The target was an NAD(P)H-dependent oxidoreductase from Berkelbacteria bacterium.

Target sequence: MSSSLYIPVILGTIRPGRLSERVARLIYTELTKLSNIQTELIDIRALDFDFKNEGPSARMPKFSRQMWQMHGLIIVAPEYNHSYPGSLKMIMDTNLAEYRDKAVGLVGVSDGPWGGARLVENLINYTQTLGLKPLRTALYFPQAEKIIDPEGQLVNPNYLPRINRFFQDLILLAQTLAPIQKHASKIEAL

Starting minibinder: MSEELRQVREQRPDVPPELIIRAFRLPPVRREAVVSYILIGLDEMAKEALEELEREERERRGEGR

Structure prediction before any mutation:
């Protein structure tokens, strides 16, 4: 029996009812179908974040534990001004050591034709600085309302093979990194 | 011509080669997005993305003045 991996999915926007929510729920649902994976959908809007604090002062213990425990991470985010949402950055900036050597897969969402490619370009740099290891490939959801219907089903079934390859690549990277990952604070020996 | 470009042309022989070639001139992340659209049958989305980029480049260079 292969060891179970924990790979949460972050919904990286605070706006309700956005197409990013449809995409994040689809990714989460498809990931739950894999028997060797534990996952959770982390909606940053639902986190108990104190906007008047930032960085380590705004640390949320449950979120920090999830980031320590993960082997990999999926970030789903909409494109805001060719980049990712500021609220996502504020949330992620509450931790640092937790991210070291964890795999990350990026999923972009846009109203236009780029499917979040420009936000993915920016997230690669940011996630690398955090110590995450971004997967070389990403997923892109352009004009997501035409791809995922209001009931959450894919209109274009050809997306499913791409989603599954994205999962396979992310899982392989997370497994490859697992021997060097840390899952507890630095106060432990080495 | 890259092996990846040849593979896309083989999988989608019905797509005009010019569209595929334009996609492979893009920077890596944007190329991946547009190529994925072609491979899953979203050809019009691929065209729209390339046209948007070309329009933005003309505006940045001041073409048309």
């Amino acid at each position: 029996m292969s060891s179970s991996l924990y790979i949460p999915v972050i919904l990286g926007t605070i706006r309700p009812g956005r197409l990013s929510e449809r995409v994040a729920r689809l990714i989460y649902t498809e990931l739950t179908k894999l028997s060797n994976i534990q996952t959770e959908l982390i909606d940053i809007r639902a986190l108990d974040f104190d906007f008047k604090n930032e960085g380590p002062s705004a640390r949320m213990p449950k979120f920090s534990r999830q980031m320590w425990q993960m082997h990999g991470l999926i970030i789903v985010a909409p494109e805001y001004n060719h980049s990712y949402p500021g609220s996502l950055k504020m949330i992620m900036d509450t931790n640092l050591a937790e991210y070291r050597d964890k795999a990350v897969g990026l999923v972009g969402v846009s109203d236009g034709p780029w499917g979040g490619a420009r936000l993915v370009e920016n997230l690669i740099n940011y996630t690398q600085t955090l110590g995450l290891k971004p997967l070389r490939t990403a997923l892109y959801f352009p004009q997501a309302e035409k791809i995922i219907d209001p009931e959450g089903q894919l209109v274009n079934p050809n997306y499913l093979p791409r989603i599954n390859r994205f999962f396979q690549d992310l899982i392989l990277l997370a497994q490859t990194l697992a021997p060097i990952q840390k899952h507890a604070s630095k106060i432990e020996a080495l | 011509m890259s092996e990846e470009l040849r593979q896309v042309r083989e999988q989608r022989p019905d797509v005009p080669p010019e569209l595929i070639i334009r996609a492979f001139r893009l920077p890596p992340v944007r190329r991946e997005a547009v190529v994925s659209y072609i491979l899953i049958g979203l050809d019009e989305m691929a065209k729209e993305a390339l046209e948007e980029l070309e329009r933005e480049e003309r505006e940045r260079r001041g073409e048309g003045r």

All structures and binding outcomes here were predicted, not measured.

## Round 1: Val29

Isoleucine in place of the binder's Val29 ranked worse than the starting design, which remained the reference. In helix 3, valine lay against the target's Ala117, Val120, Glu121 and Tyr140. Isoleucine traded Ala117 for Ile124 and added a backbone hydrogen bond to Tyr140, but binder Leu26 and Leu42 lost contacts, suggesting that the extra bulk disturbed the fit.

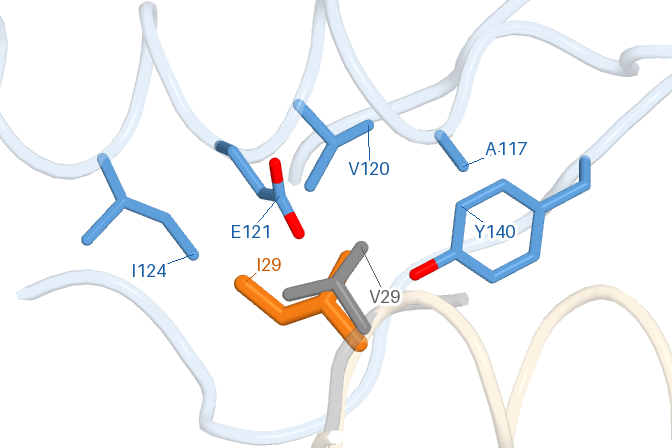
Isoleucine (orange) in place of Val29 (gray), with target Ala117, Ile124 and Tyr140 in blue. Dashes in these pictures mark polar contacts in a single prediction; the text counts only contacts that most of the models share.

## Round 2: Ala33

Valine in place of Ala33 sent computed binding sharply down. This helix 3 position kept target Tyr140 and gained Ala117, while binder Leu26 and Val34 came away from target Trp114. A β-branched side chain may sit poorly in this helix.

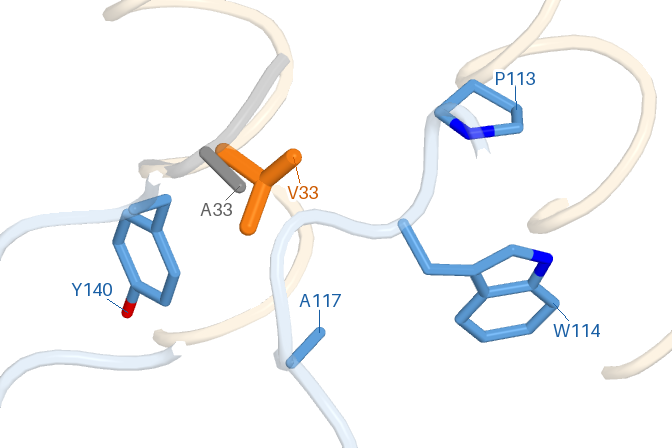
Valine in place of Ala33, beside target Trp114, Ala117 and Tyr140.

## Round 3: Ala33

Tyrosine in place of Ala33 underperformed in silico. Where alanine had touched only target Tyr140, tyrosine also met Pro113, Gly116 and Ala117 and hydrogen-bonded to the backbone from Gly112 to Trp114. However, the binder shifted and its Val29 left target Ala117 and Glu121, probably to accommodate the ring.

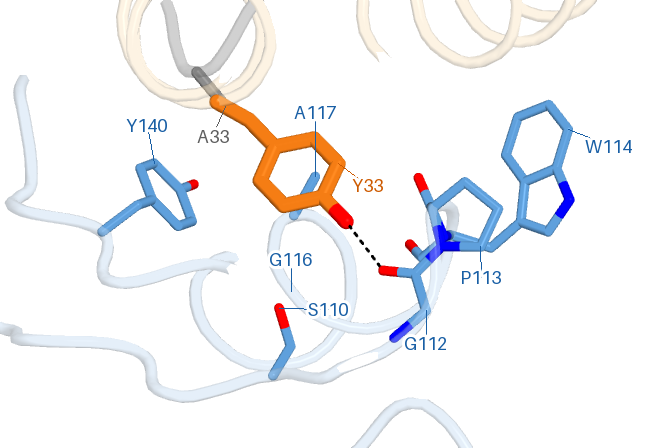
Tyrosine in place of Ala33, with target Gly112, Pro113, Trp114 and Tyr140.

## Round 4: Ser36

With tyrosine in place of Ser36, in helix 3, predicted affinity was lower. The ring kept serine's contact with target Arg162 and added Tyr159, but binder Ile40 lost Arg162. The two binder side chains may have competed for space.

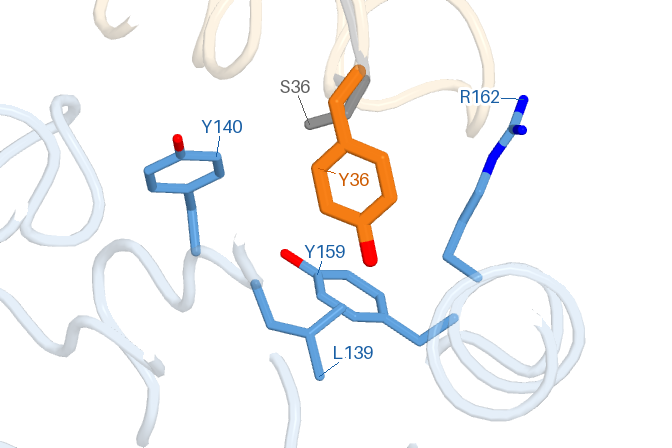
Tyrosine in place of Ser36, near target Tyr159 and Arg162.

## Round 5: Leu26

Valine in place of Leu26 was predicted to be deleterious. Leucine had reached from a binder loop to target Trp114, whereas valine made no consistent target contact. It was probably too short to cover the indole ring.

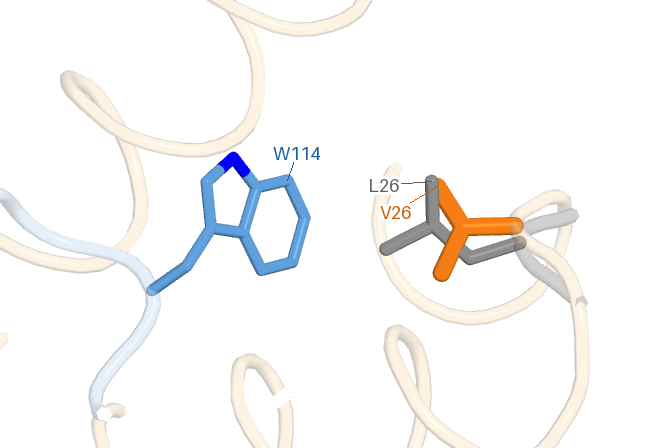
Valine in place of Leu26, with target Trp114.

## Round 6: Arg30

Serine in place of Arg30 ranked far worse. From helix 3, arginine had rested against target Trp114 and Arg118 and formed a salt bridge with Glu121. Serine only grazed Trp114 and Ala117, so losing both reach and charge likely explained the drop.

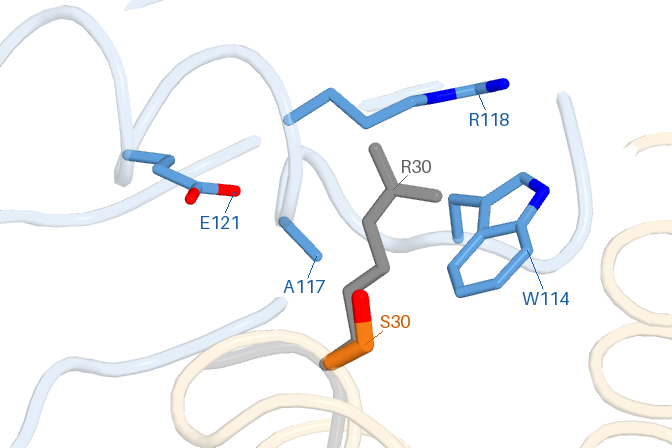
Serine in place of Arg30, with target Trp114, Arg118 and Glu121.

## Round 7: Glu52

Computed binding went down with histidine in place of Glu52. This helix 4 glutamate had touched target Pro113 and hydrogen-bonded to Trp114. Histidine merely leaned against Trp114, which lost contact with binder Leu26, Arg30 and Val34. The hydrogen bond may have helped position the indole among them.

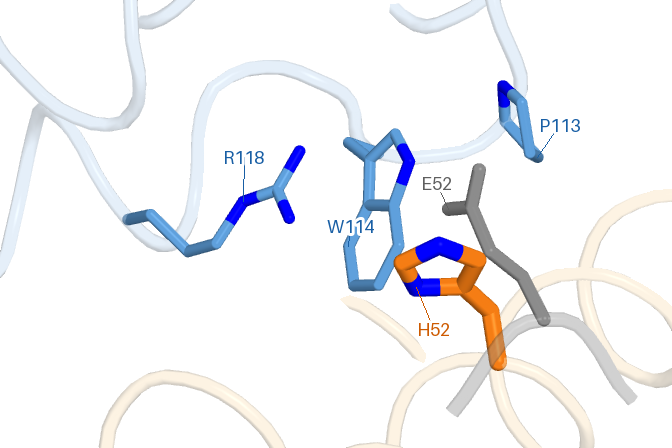
Histidine in place of Glu52, near target Pro113, Trp114 and Arg118.

## Round 8: Ala33

Serine in place of Ala33 was predicted to be strongly deleterious. The binder could not be placed reliably, leaving no contacts to interpret. A hydroxyl may be costly to bury where alanine's methyl met target Tyr140.

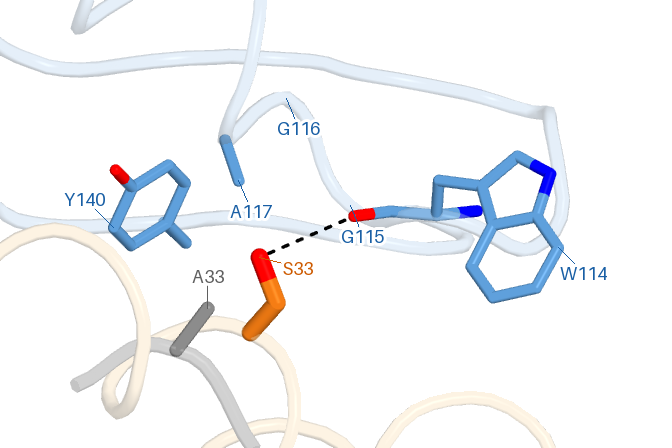
Serine in place of Ala33, with target Trp114, Ala117 and Tyr140.

## Round 9: Tyr37

Histidine in place of Tyr37 ranked better and became the new reference. In helix 3, tyrosine had hydrogen-bonded to the target backbone from Pro113 to Gly115 and touched Pro113, Tyr140 and Pro142. Histidine retained only the Pro113 bond and the Pro142 contact.

Elsewhere, binder Ser36 gained a hydrogen bond to target Arg162, binder Leu42 reached Pro142, and binder Glu52 formed a salt bridge with Arg118 while leaving Pro113. Binder Glu48 lost its bond to target Gln143. The smaller ring plausibly let the surrounding interface settle.

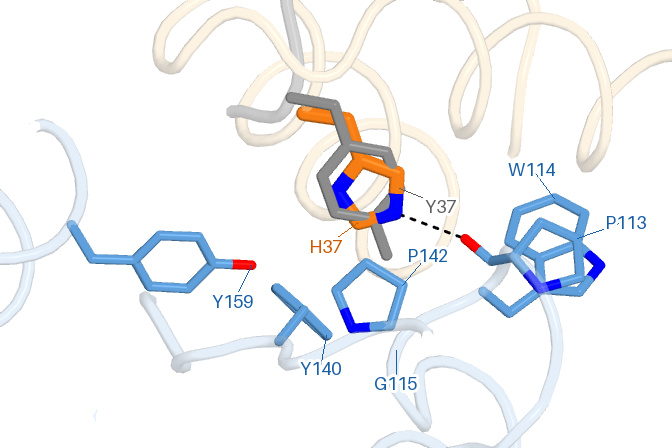
Histidine in place of Tyr37, beside target Pro113, Tyr140 and Pro142.

## Round 10: Glu32

Leucine in place of Glu32 gave much lower predicted affinity than the His37 reference. Glutamate, in helix 3, had touched target Thr137 and hydrogen-bonded to Tyr140 and the Ala138 backbone. Leucine's side chain cannot make such bonds, which may be why no dependable binding mode emerged.

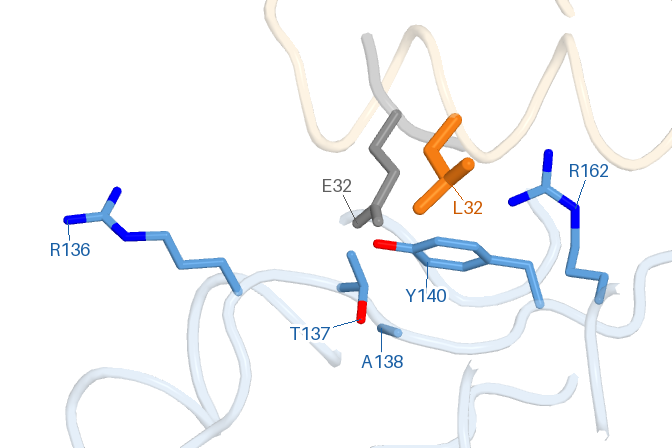
Leucine in place of Glu32, with target Thr137, Ala138 and Tyr140.

## Round 11: Ala33

Methionine in place of Ala33 underperformed the reference in silico. It added target Trp114 and Ala117 to alanine's Tyr140 contact, but binder Leu26 and Val34 lost Trp114, and binder Arg30 lost target Arg118. The longer chain apparently gained contacts at its neighbours' expense.

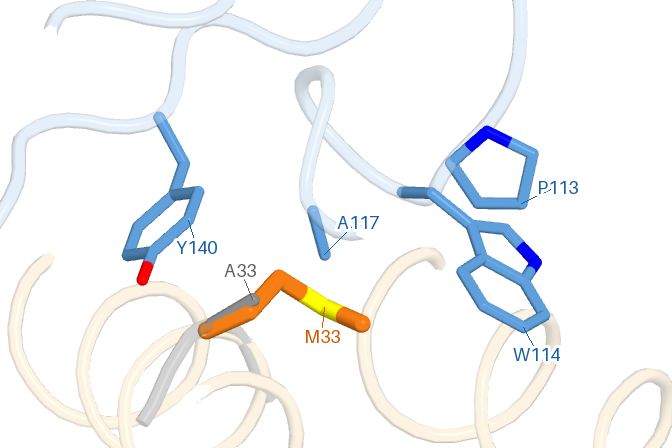
Methionine in place of Ala33, near target Trp114, Ala117 and Tyr140.

## Round 12: Ile40

Valine in place of Ile40 was predicted to be beneficial and joined His37 in the reference. This helix 3 residue still touched target Asn158, Tyr159 and Arg162, and its backbone now hydrogen-bonded to Asn158 as well as Asn156. The shorter side chain perhaps allowed a closer approach.

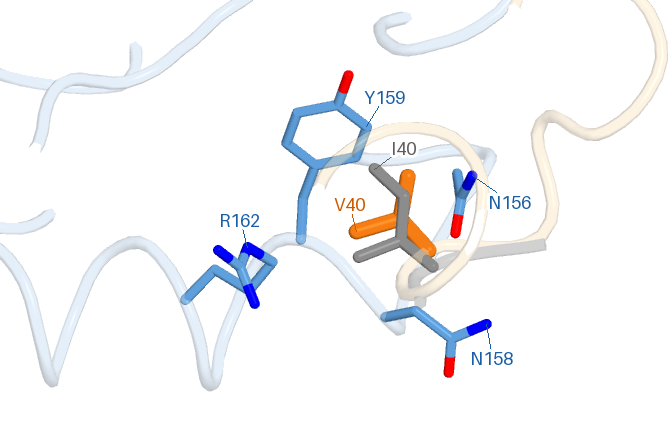
Valine in place of Ile40, with target Asn156, Asn158, Tyr159 and Arg162.

## Round 13: Glu32

Leucine in place of Glu32, now alongside His37 and Val40, ranked far worse. Again the model found no trustworthy placement, supporting the inference that glutamate's bonds to target Ala138 and Tyr140 anchored the helix.

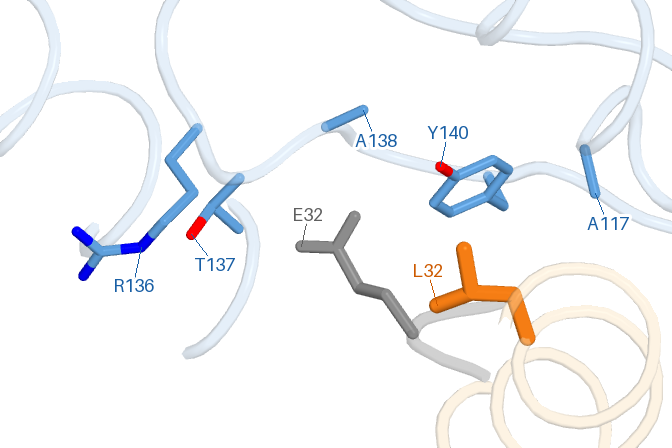
Leucine in place of Glu32, near target Arg136, Ala138 and Tyr140.

## Round 14: Glu48

Aspartate in place of Glu48 was predicted to be neutral and was not kept. Either acid touched target Pro113 from helix 4. With the bond to target Gln143 already absent from the reference, the extra length seemed dispensable.

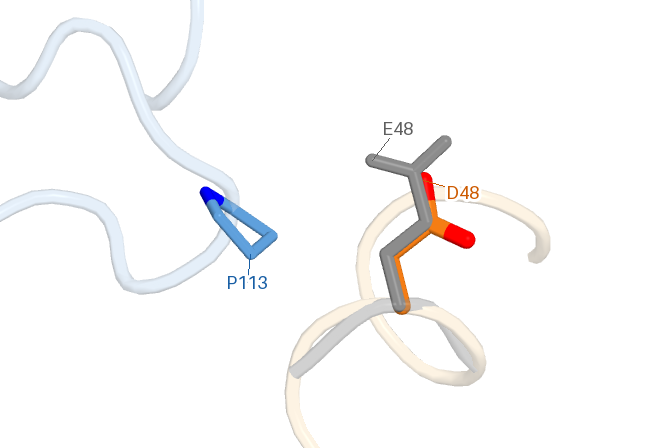
Aspartate in place of Glu48, beside target Pro113.

## Round 15: Leu39

Glutamine in place of Leu39 left computed binding about the same, so the reference stood. Leucine, in helix 3, had only brushed target Arg162, whereas glutamine hydrogen-bonded to it. That bond may simply have replaced bonds to water.

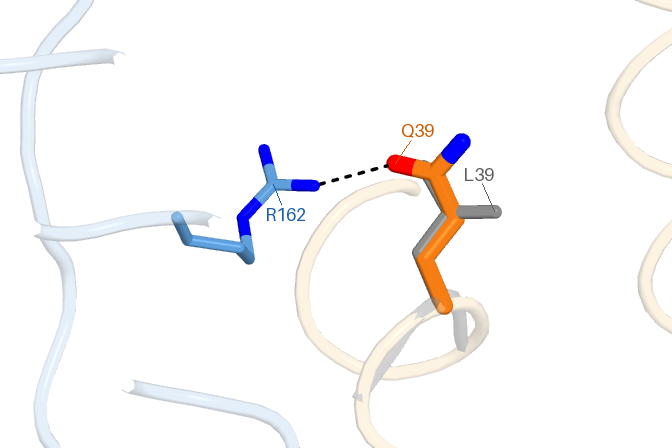
Glutamine in place of Leu39, with target Arg162.

## Round 16: Val40

Alanine in place of Val40 lowered predicted affinity. The backbone bonds and the contact with target Tyr159 survived, but packing against Asn158 and Arg162 disappeared, as did binder Ser36's hydrogen bond to Arg162. Valine appeared to balance close approach with enough bulk.

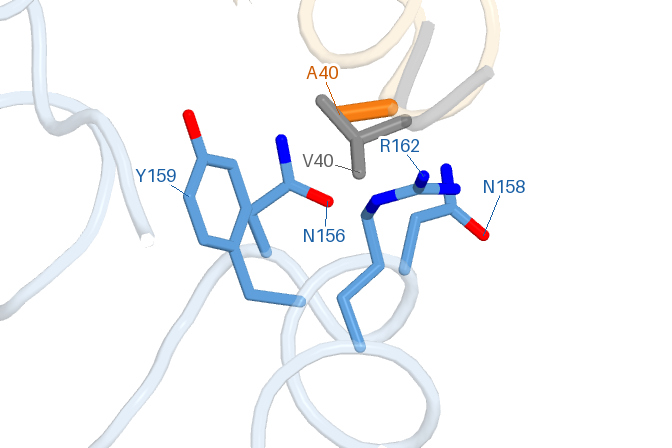
Alanine in place of Val40, near target Asn158, Tyr159 and Arg162.

## Round 17: Val29

Arginine in place of Val29 ranked worse. It kept target Glu121, reached Ile124 and hydrogen-bonded to the Arg136 backbone, but gave up Ala117, Val120 and Tyr140. As with isoleucine, a larger residue seemed to fit this mostly nonpolar patch less well.

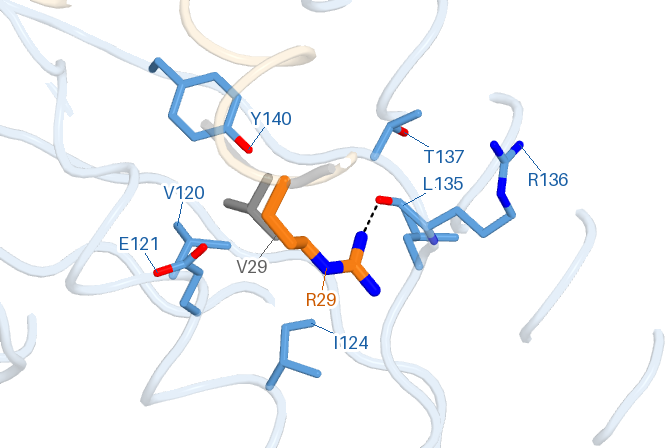
Arginine in place of Val29, with target Glu121, Ile124, Arg136 and Tyr140.

## Round 18: Ala33

Serine in place of Ala33, this time with His37 and Val40, greatly underperformed in silico. It preserved the contact with target Tyr140 and added a hydrogen bond to the Trp114 backbone, so the contacts did not explain the result.

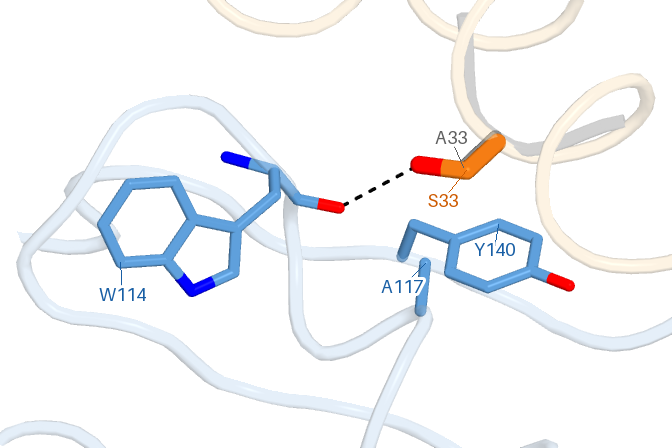
Serine in place of Ala33, beside target Trp114, Ala117 and Tyr140.

## The final design

The best design carried two mutations, histidine in place of Tyr37 and valine in place of Ile40. It ranked far better than the start, and its interface was predicted with confidence.

Final sequence: MSEELRQVREQRPDVPPELIIRAFRLPPVRREAVVSHILVGLDEMAKEALEELEREERERRGEGR

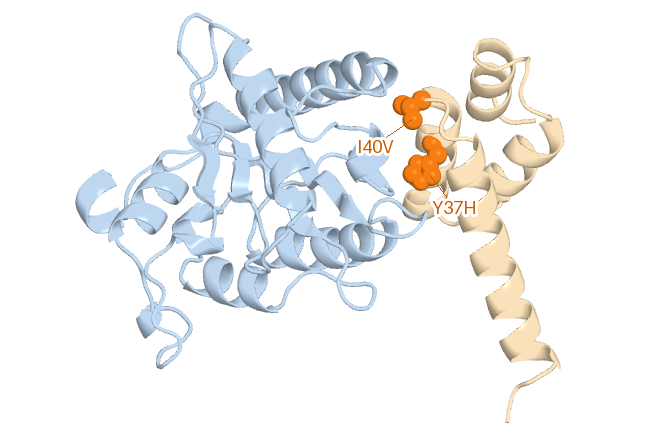
The whole final complex, with the target pale blue, the binder pale orange, and the changed side chains His37 and Val40 as orange spheres.

## What the predictions favored

Binder helix 3 carried most of the interface. The predictions favored Arg30 for its salt bridge to target Glu121, and Glu32 for its hydrogen bonds to target Ala138 and Tyr140. Near that tyrosine they preferred compact, nonpolar Val29 and Ala33 on the binder. Every replacement tried for Ala33 ranked worse, serine and valine most severely, so size alone was not the explanation.

Around target Trp114, they favored leucine's reach at binder position 26 and a hydrogen-bonding glutamate at 52, which also paired with target Arg118. Moderate trimming suited binder positions 37 and 40, with histidine beside target Pro113 and Pro142 and valine beside target Asn158 and Tyr159. Positions 39 and 48 each tolerated the one mutation tried.

The predictions argued against removing the charged anchors, enlarging binder positions 29, 33 or 36, or shrinking position 40 to alanine. New contacts at a mutated residue were a poor guide to predicted affinity, since they often came with losses elsewhere.